# Editing a helical minibinder against a Bursaphelenchus glutaredoxin domain

How could a small helical protein grip a surface that mixed oily side chains, opposite charges and exposed loop backbone? Covering the oily groups meant stripping water from their polar neighbors, which would then need new partners. That was the problem posed by this site on a glutaredoxin domain-containing protein from Bursaphelenchus.

Target sequence: MGNVVNKDVDTPAVLKDVNDYPVVMYTRPSCGYCKLAKEILLEENVLYREKDLNLHKTMHPEDGMKYINGLIYHTRVTTVPQIFICGEFIGGFTELKKLREEGKLWSTIAKCKDQYDRKPVVDVP

Starting binder, 71 residues: GSEDAYFTENMVAQYDKVETLAGVLDLASDISNELSEEEYAEFEAQLRAATSLRELKRVIAKQMLKIRRAR

Structure prediction before any mutation:
Amino acid sequence: MGNVVNKDVDTPAVLKDVNDYPVVMYTRPSCGYCKLAKEILLEENVLYREKDLNLHKTMHPEDGMKYINGLIYHTRVTTVPQIFICGEFIGGFTELKKLREEGKLWSTIAKCKDQYDRKPVVDVP
Amino acid sequence: GSEDAYFTENMVAQYDKVETLAGVLDLASDISNELSEEEYAEFEAQLRAATSLRELKRVIAKQMLKIRRAR
């Protein structure tokens, strides 16, 4: 994206969120390829944190747009789903499907699983 | 043809109200539900290659025209 009209972006908030859990998926309501991506993760028994962009915007009317623009600014992708594994953007449905077909999904998650497994059991904040 | 170009530019003009990447994401997501896996992958590639908000809107408008023609 060359000259993006919207310069107010909150990419730091996005980076915090995607590093807070091994698998994070950004979605919208009524997103068919989001549903298919979720089915892949379910079939592979992969836990993930869903971030619904419409809900986020509704719950954060002042700053929600900056968050979403920050996500897109970071990933350069304007579609959903957007999937992060161990804080790294891997793509959307097409890339997740390819990762699964190549047998690399769990090896990718394993890059951070050891650090996650060392965390004490935590209560919701 | 020229009818296609007129449709495309008229749609881009209507998308002028969309001034943000987040708004573009909303438009692209709605269209993606109409696409096969192959069409979706191509659409994503075209969106990723765009270098401006106007180019993003043009990619979306062209995809909408393809959908209308298939019906």

All structures were computed, and whether an edit helped or hurt binding was a prediction that no experiment checked.

At the outset, the binder's second helix laid Leu21, Ala22, Val24 and Leu25 across a target patch including Met65, Ile68, Ile72 and Thr78, while binder Asp26 and Asp30 paired with target Arg28. The following loop and third helix met target Tyr33. Each design was compared with the parent sequence, meaning the best one so far.

## p.Arg48Asp

With p.Arg48Asp, predicted affinity fell. Binder Arg48, in the third helix, had only grazed target Arg76 and Val77. The aspartate variant could not be placed reliably, so contacts offered no explanation.

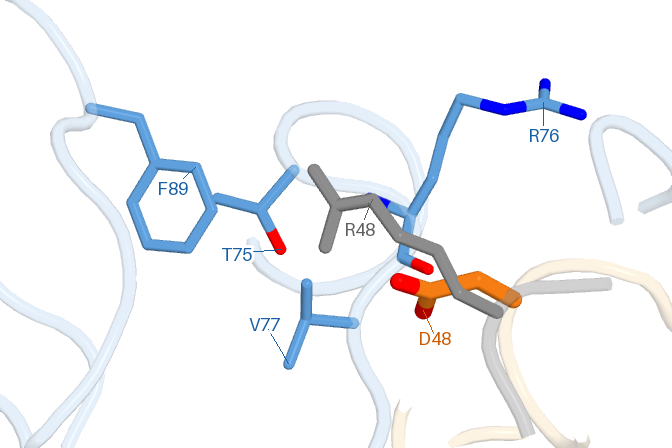
Close-up of p.Arg48Asp (old side chain gray, new orange, target blue) with target Thr75, Arg76, Val77 and Phe89. Here and below, any dashes link polar atoms that lie close in one sampled model; the text follows the consensus of the predictions, so the two can differ.

## p.Tyr40Glu

The p.Tyr40Glu design was expected to be a much weaker binder. Tyr40, in the binder's third helix, had rested against target Tyr33 and hydrogen-bonded to the Val80 backbone. No dependable pose emerged, but a carboxylate was presumably a poor substitute for a ring against that aromatic surface.

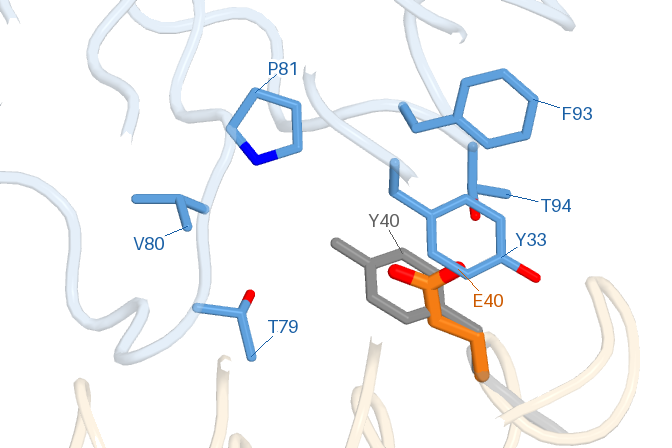
Close-up of p.Tyr40Glu, overlaid on the parent pose, with target Tyr33, Val80 and Phe93.

## p.Glu19Arg/p.Leu35Val

Together, p.Glu19Arg/p.Leu35Val were predicted to be deleterious. Of these binder loop residues, Glu19 had no lasting target contact, whereas the Leu35 backbone hydrogen-bonded to target Tyr33. Branching close to the backbone might have disturbed that loop, but the pose was uncertain and neither edit was isolated.

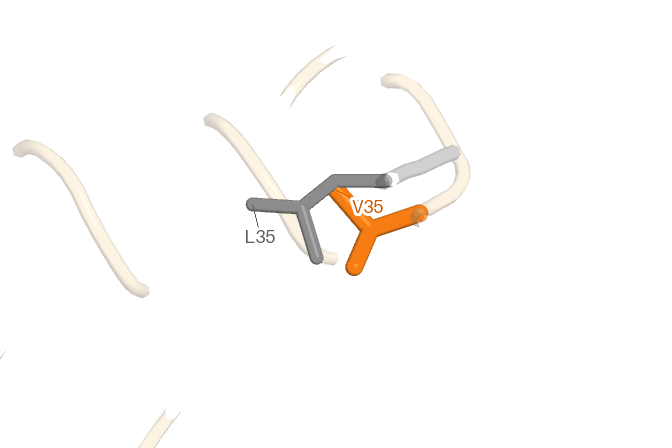
Close-up of p.Leu35Val, overlaid on the parent pose, with no target residue near enough to draw.

## p.Ser36Glu/p.Tyr40Lys

Predicted affinity dropped sharply with p.Ser36Glu/p.Tyr40Lys, and the arrangement of the complex was unresolved. The backbone of binder loop residue Ser36 had bonded to target Tyr33. Again a charge replaced the Tyr40 ring, a plausible cause, although the loop edit may have contributed.

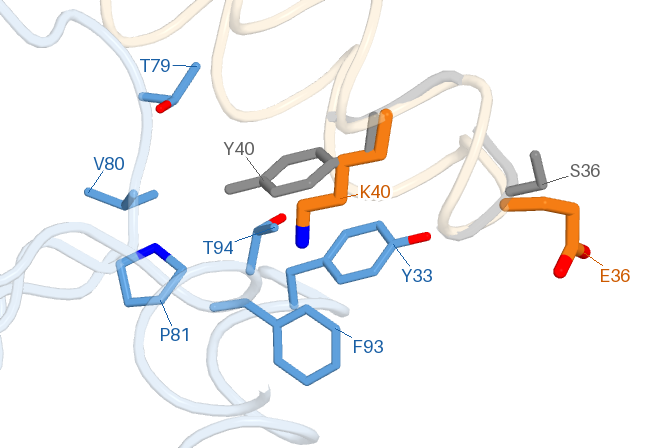
Close-up of p.Ser36Glu/p.Tyr40Lys, overlaid on the parent pose, with target Tyr33, Val80 and Phe93.

## p.Glu19Pro

The edit p.Glu19Pro was predicted to be neutral. Neither side chain engaged the target consistently, and the binder loop apparently tolerated proline's rigidity. Binder Glu37 gained packing against target Lys97, but the parent sequence stayed.

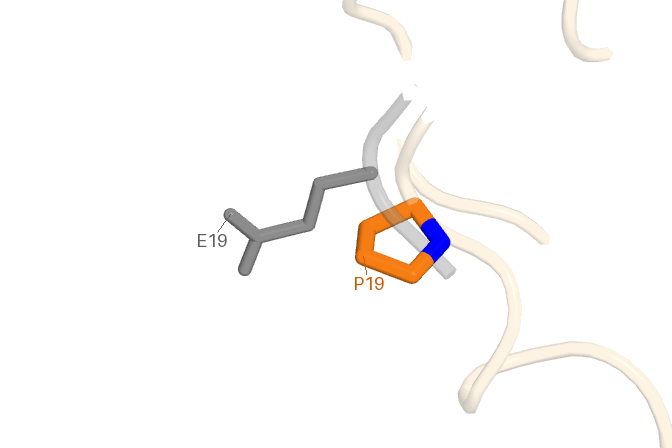
Close-up of p.Glu19Pro, with no target residue within drawing range.

## p.Leu25Phe/p.Glu37Arg

The p.Leu25Phe/p.Glu37Arg design was predicted to bind far worse. Binder Leu25 had nestled among target Arg28, Leu53, Ile72, Thr78 and Val80. Binder Glu37, in the third helix, had touched target Tyr33 and Phe93 and formed a salt bridge with Lys97. Crowding or charge repulsion could each have been responsible, and no trustworthy pose distinguished them.

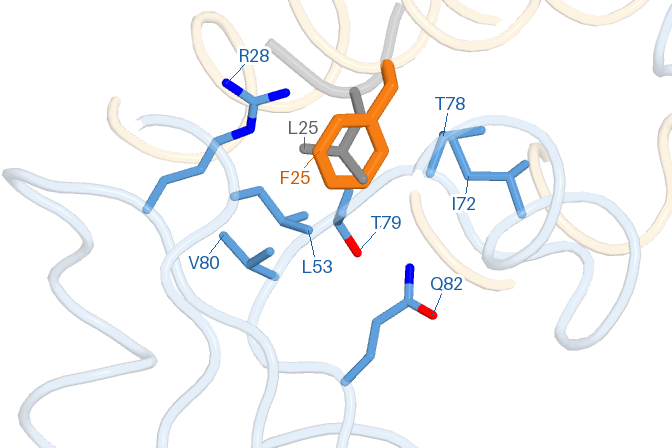
Close-up of p.Leu25Phe with target Arg28, Leu53, Ile72, Thr78 and Val80.

## p.Ala28Pro

For p.Ala28Pro, the predicted loss of affinity was large. Binder Ala28 had only skimmed target Thr78 and Thr79, but it lay within the second helix. Proline lacks the amide hydrogen that a helix needs, so distortion seemed likely, though the variant's placement was unclear.

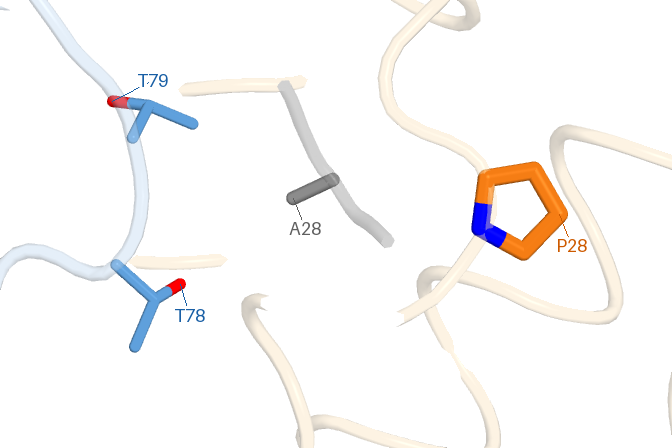
Close-up of p.Ala28Pro, overlaid on the parent pose, with target Thr78 and Thr79.

## p.Ser29Asn

With p.Ser29Asn, predicted affinity rose. In the binder's second helix, serine had touched only target Arg28. Asparagine kept that contact, reached Cys31 and Val80, and hydrogen-bonded to the Ser30 backbone. A longer polar side chain seemed to fill the space while giving the target loop a partner.

This apparently outweighed the loss of binder Ala22's backbone bond to target Asn69 and of binder Leu25's packing against Leu53 and Ile72. The design became the parent sequence.

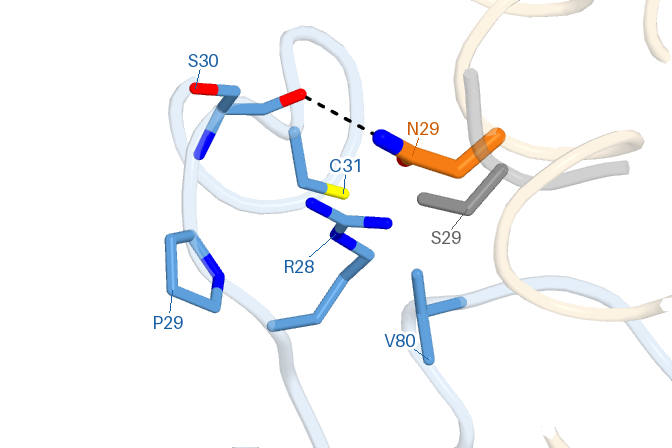
Close-up of p.Ser29Asn with target Arg28, Ser30, Cys31 and Val80.

## p.Leu25Gly/p.Ala41Leu

The pair p.Leu25Gly/p.Ala41Leu was predicted to be strongly deleterious and gave no credible pose. Glycine removed the binder side chain covering target Arg28, Thr78 and Val80, and probably loosened the helix. Leucine added bulk where third-helix Ala41 had just brushed target Thr94. Their effects could not be separated.

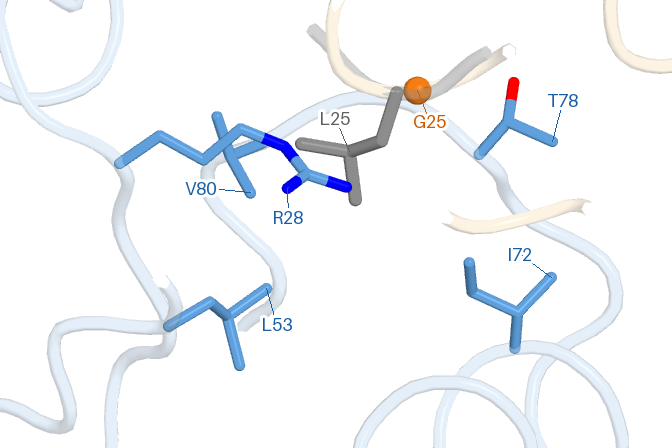
Close-up of p.Leu25Gly with target Arg28, Thr78 and Val80.

## p.Arg48Asp in the Asn29 background

On this parent sequence, p.Arg48Asp was again predicted to bind worse. Binder Arg48 had lightly touched target Arg76, Val77 and Glu95. Aspartate lost touch with Glu95, and binder Glu44 lost its hydrogen bond to target Thr79, although binder Leu25 regained target Ile72. Another negative charge near Glu95 may have been unfavorable.

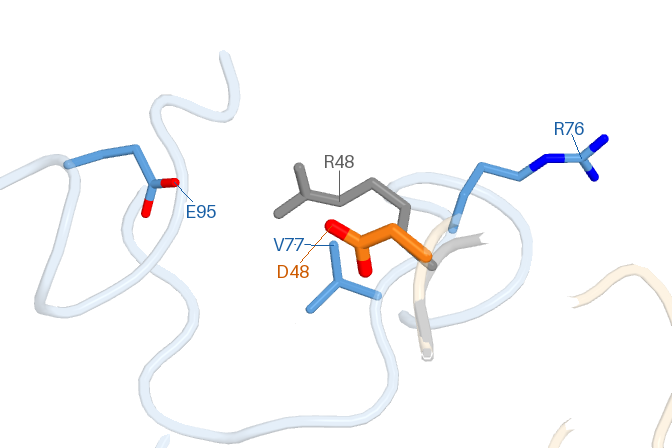
Close-up of p.Arg48Asp with target Arg76, Val77 and Glu95.

## p.Gln46Asp

Predicted affinity hardly moved with p.Gln46Asp. This position in the binder's third helix made no persistent target contact with either residue. Binder Thr20 slipped off target Met65 at no evident cost, and the edit was not kept.

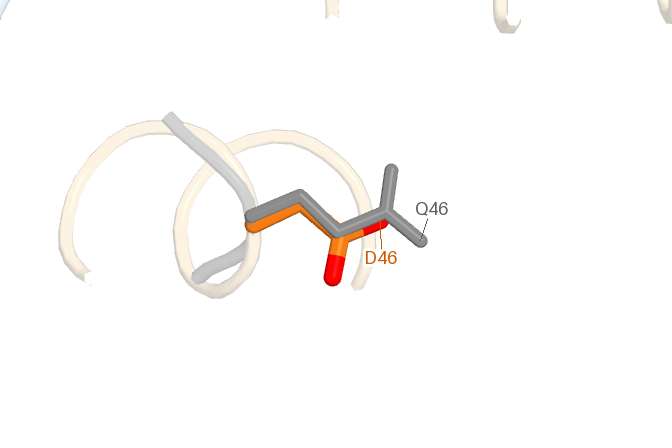
Close-up of p.Gln46Asp, with no target residue near enough to show.

## p.Thr51Glu

The p.Thr51Glu design was expected to bind about as well as the parent sequence, which remained in place. Threonine in this binder loop had no regular partner, and glutamate merely brushed target Met1 and Val4, probably too lightly to matter.

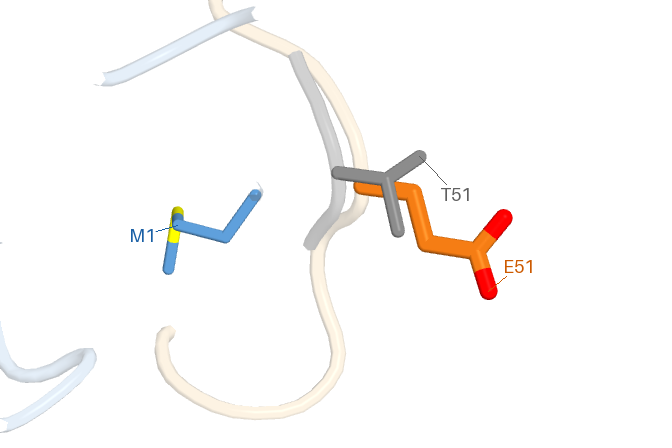
Close-up of p.Thr51Glu with target Met1.

## p.Tyr40Phe/p.Glu44Asp

The p.Tyr40Phe/p.Glu44Asp design was expected to be a stronger binder. Binder Phe40 gave up the hydrogen bond to target Val80 but stayed against Tyr33 and added Thr79. A helical turn away, the shorter Asp44 kept the hydrogen bond to target Thr79 and also packed against it, though still near the like-charged Glu95.

Binder Leu25 regained target Ile72 and binder Ala41 settled against Thr94, while binder Thr20 left Met65. A snugger fit seemed plausible, but neither edit could take sole credit. Both were carried forward.

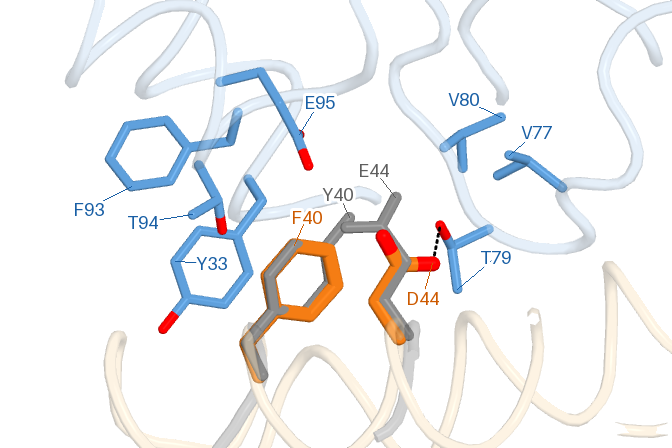
Close-up of p.Tyr40Phe/p.Glu44Asp with target Tyr33, Thr79, Val80 and Glu95.

## p.Leu35Tyr/p.Leu47Thr

Predicted affinity fell steeply with p.Leu35Tyr/p.Leu47Thr, and the binder's position became doubtful. One edit put a large ring in the loop whose backbone held target Tyr33. The other put a small polar residue in the third helix, where Leu47 had grazed target Thr78 and Thr79. Either might have disturbed the binder's shape.

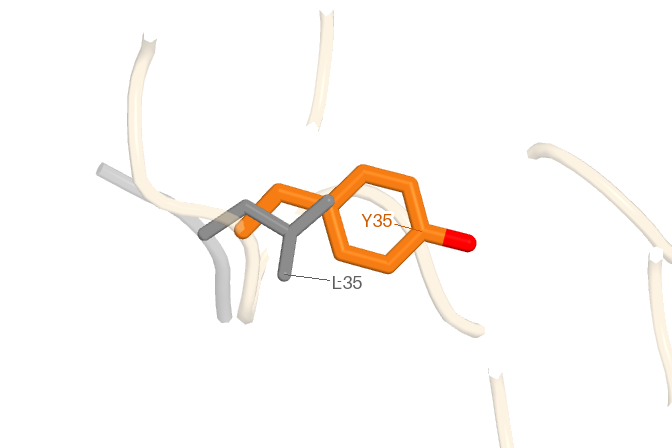
Close-up of p.Leu35Tyr, with no target residue within drawing range.

## p.Ile60Leu

The edit p.Ile60Leu was predicted to be beneficial and joined the parent sequence. Neither residue, in the binder's fourth helix, had steady contact with the target, so the interface did not explain the gain. Leucine's greater preference for helices may have steadied the fold.

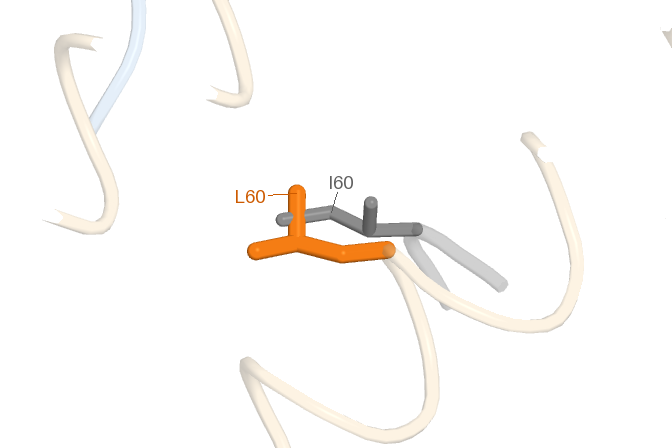
Close-up of p.Ile60Leu, with no target residue near enough to draw.

## p.Phe43Tyr

With p.Phe43Tyr, the binder was predicted to bind worse. Phenylalanine in its third helix had made no sustained target contact, and tyrosine only grazed target Thr79. The added hydroxyl may have lost water without finding a partner.

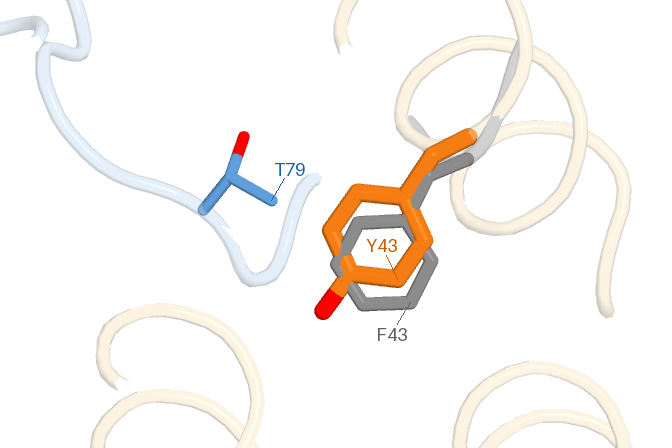
Close-up of p.Phe43Tyr with target Thr79.

## p.Leu47Ile

The p.Leu47Ile design was expected to be a far weaker binder. Like leucine, isoleucine lightly touched target Thr78 and Thr79. Binder Asp44 lost its packing on Thr79, while binder Leu25 gained target Arg28. These small shifts hardly explained so large an effect, suggesting that side-chain shape mattered within the binder itself.

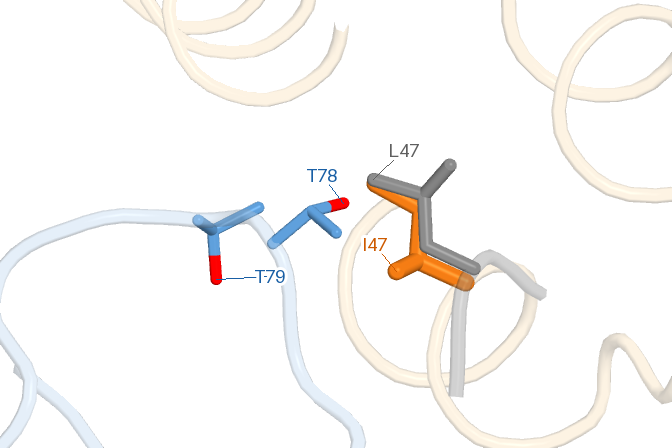
Close-up of p.Leu47Ile with target Thr78 and Thr79.

## p.Leu47Phe

The edit p.Leu47Phe was predicted to be highly deleterious, leaving no reliable pose beside target Thr78 and Thr79. Neither an isomer nor a larger ring had matched binder Leu47, which pointed to a need for leucine's particular shape beyond simple hydrophobicity.

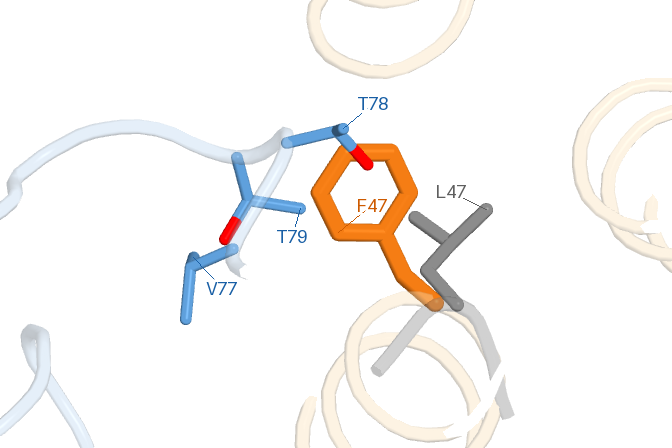
Close-up of p.Leu47Phe, overlaid on the parent pose, with target Val77, Thr78 and Thr79.

## p.Asn33Tyr

Predicted affinity fell heavily with p.Asn33Tyr. Binder Asn33, in the second helix, had hydrogen-bonded to the backbone of target Ser30 and Gly32. Tyrosine bonded to the Ser30 and Cys31 backbone and packed against Ser30, but lost Gly32. The compact amide probably fitted this loop better than a bulky ring.

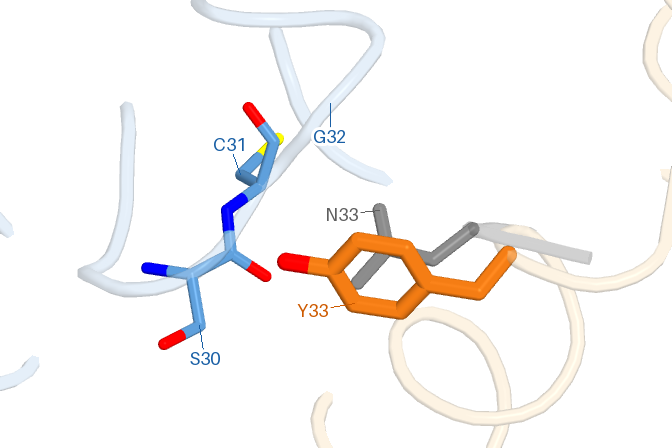
Close-up of p.Asn33Tyr with target Ser30, Cys31 and Gly32.

## What the target favored

The best design carried p.Ser29Asn/p.Tyr40Phe/p.Glu44Asp/p.Ile60Leu. It had a confidently modelled interface and was predicted to bind far better than the starting binder.

Final sequence: GSEDAYFTENMVAQYDKVETLAGVLDLANDISNELSEEEFAEFDAQLRAATSLRELKRVLAKQMLKIRRAR

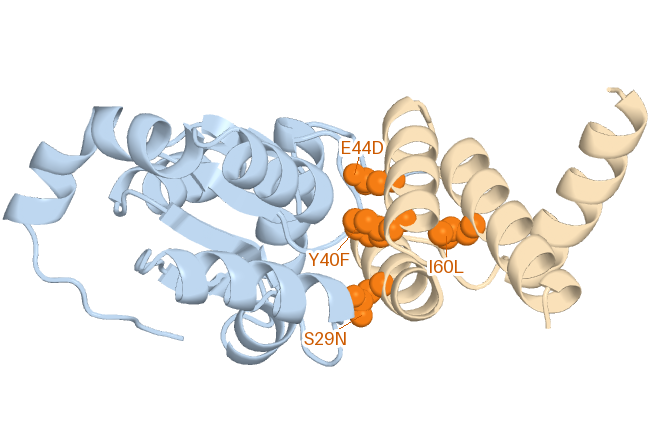
The whole final complex, with the target pale blue, the binder pale orange and the changed side chains as orange spheres.

The predictions favored a nonpolar face on the binder's second helix, with Leu25 against target Leu53, Ile72, Thr78 and Val80. Beside it, they favored compact amides at binder positions 29 and 33 to meet the target backbone from Ser30 to Gly32. Target Tyr33 was held by the binder's loop backbone and an aromatic ring at position 40, whose hydroxyl was dispensable, at least alongside Asp44 bonding to target Thr79.

Complementary charges completed the modelled interface: binder Asp26 with target Arg28, binder Glu37 with Lys97, and binder Arg48 with Glu95. Leucine was preferred at binder positions 47 and 60 despite little or no target contact. The predictions argued against proline within the second helix, charge at position 40, aspartate at 48, tyrosine at 33 or 43, and reshaping Leu47.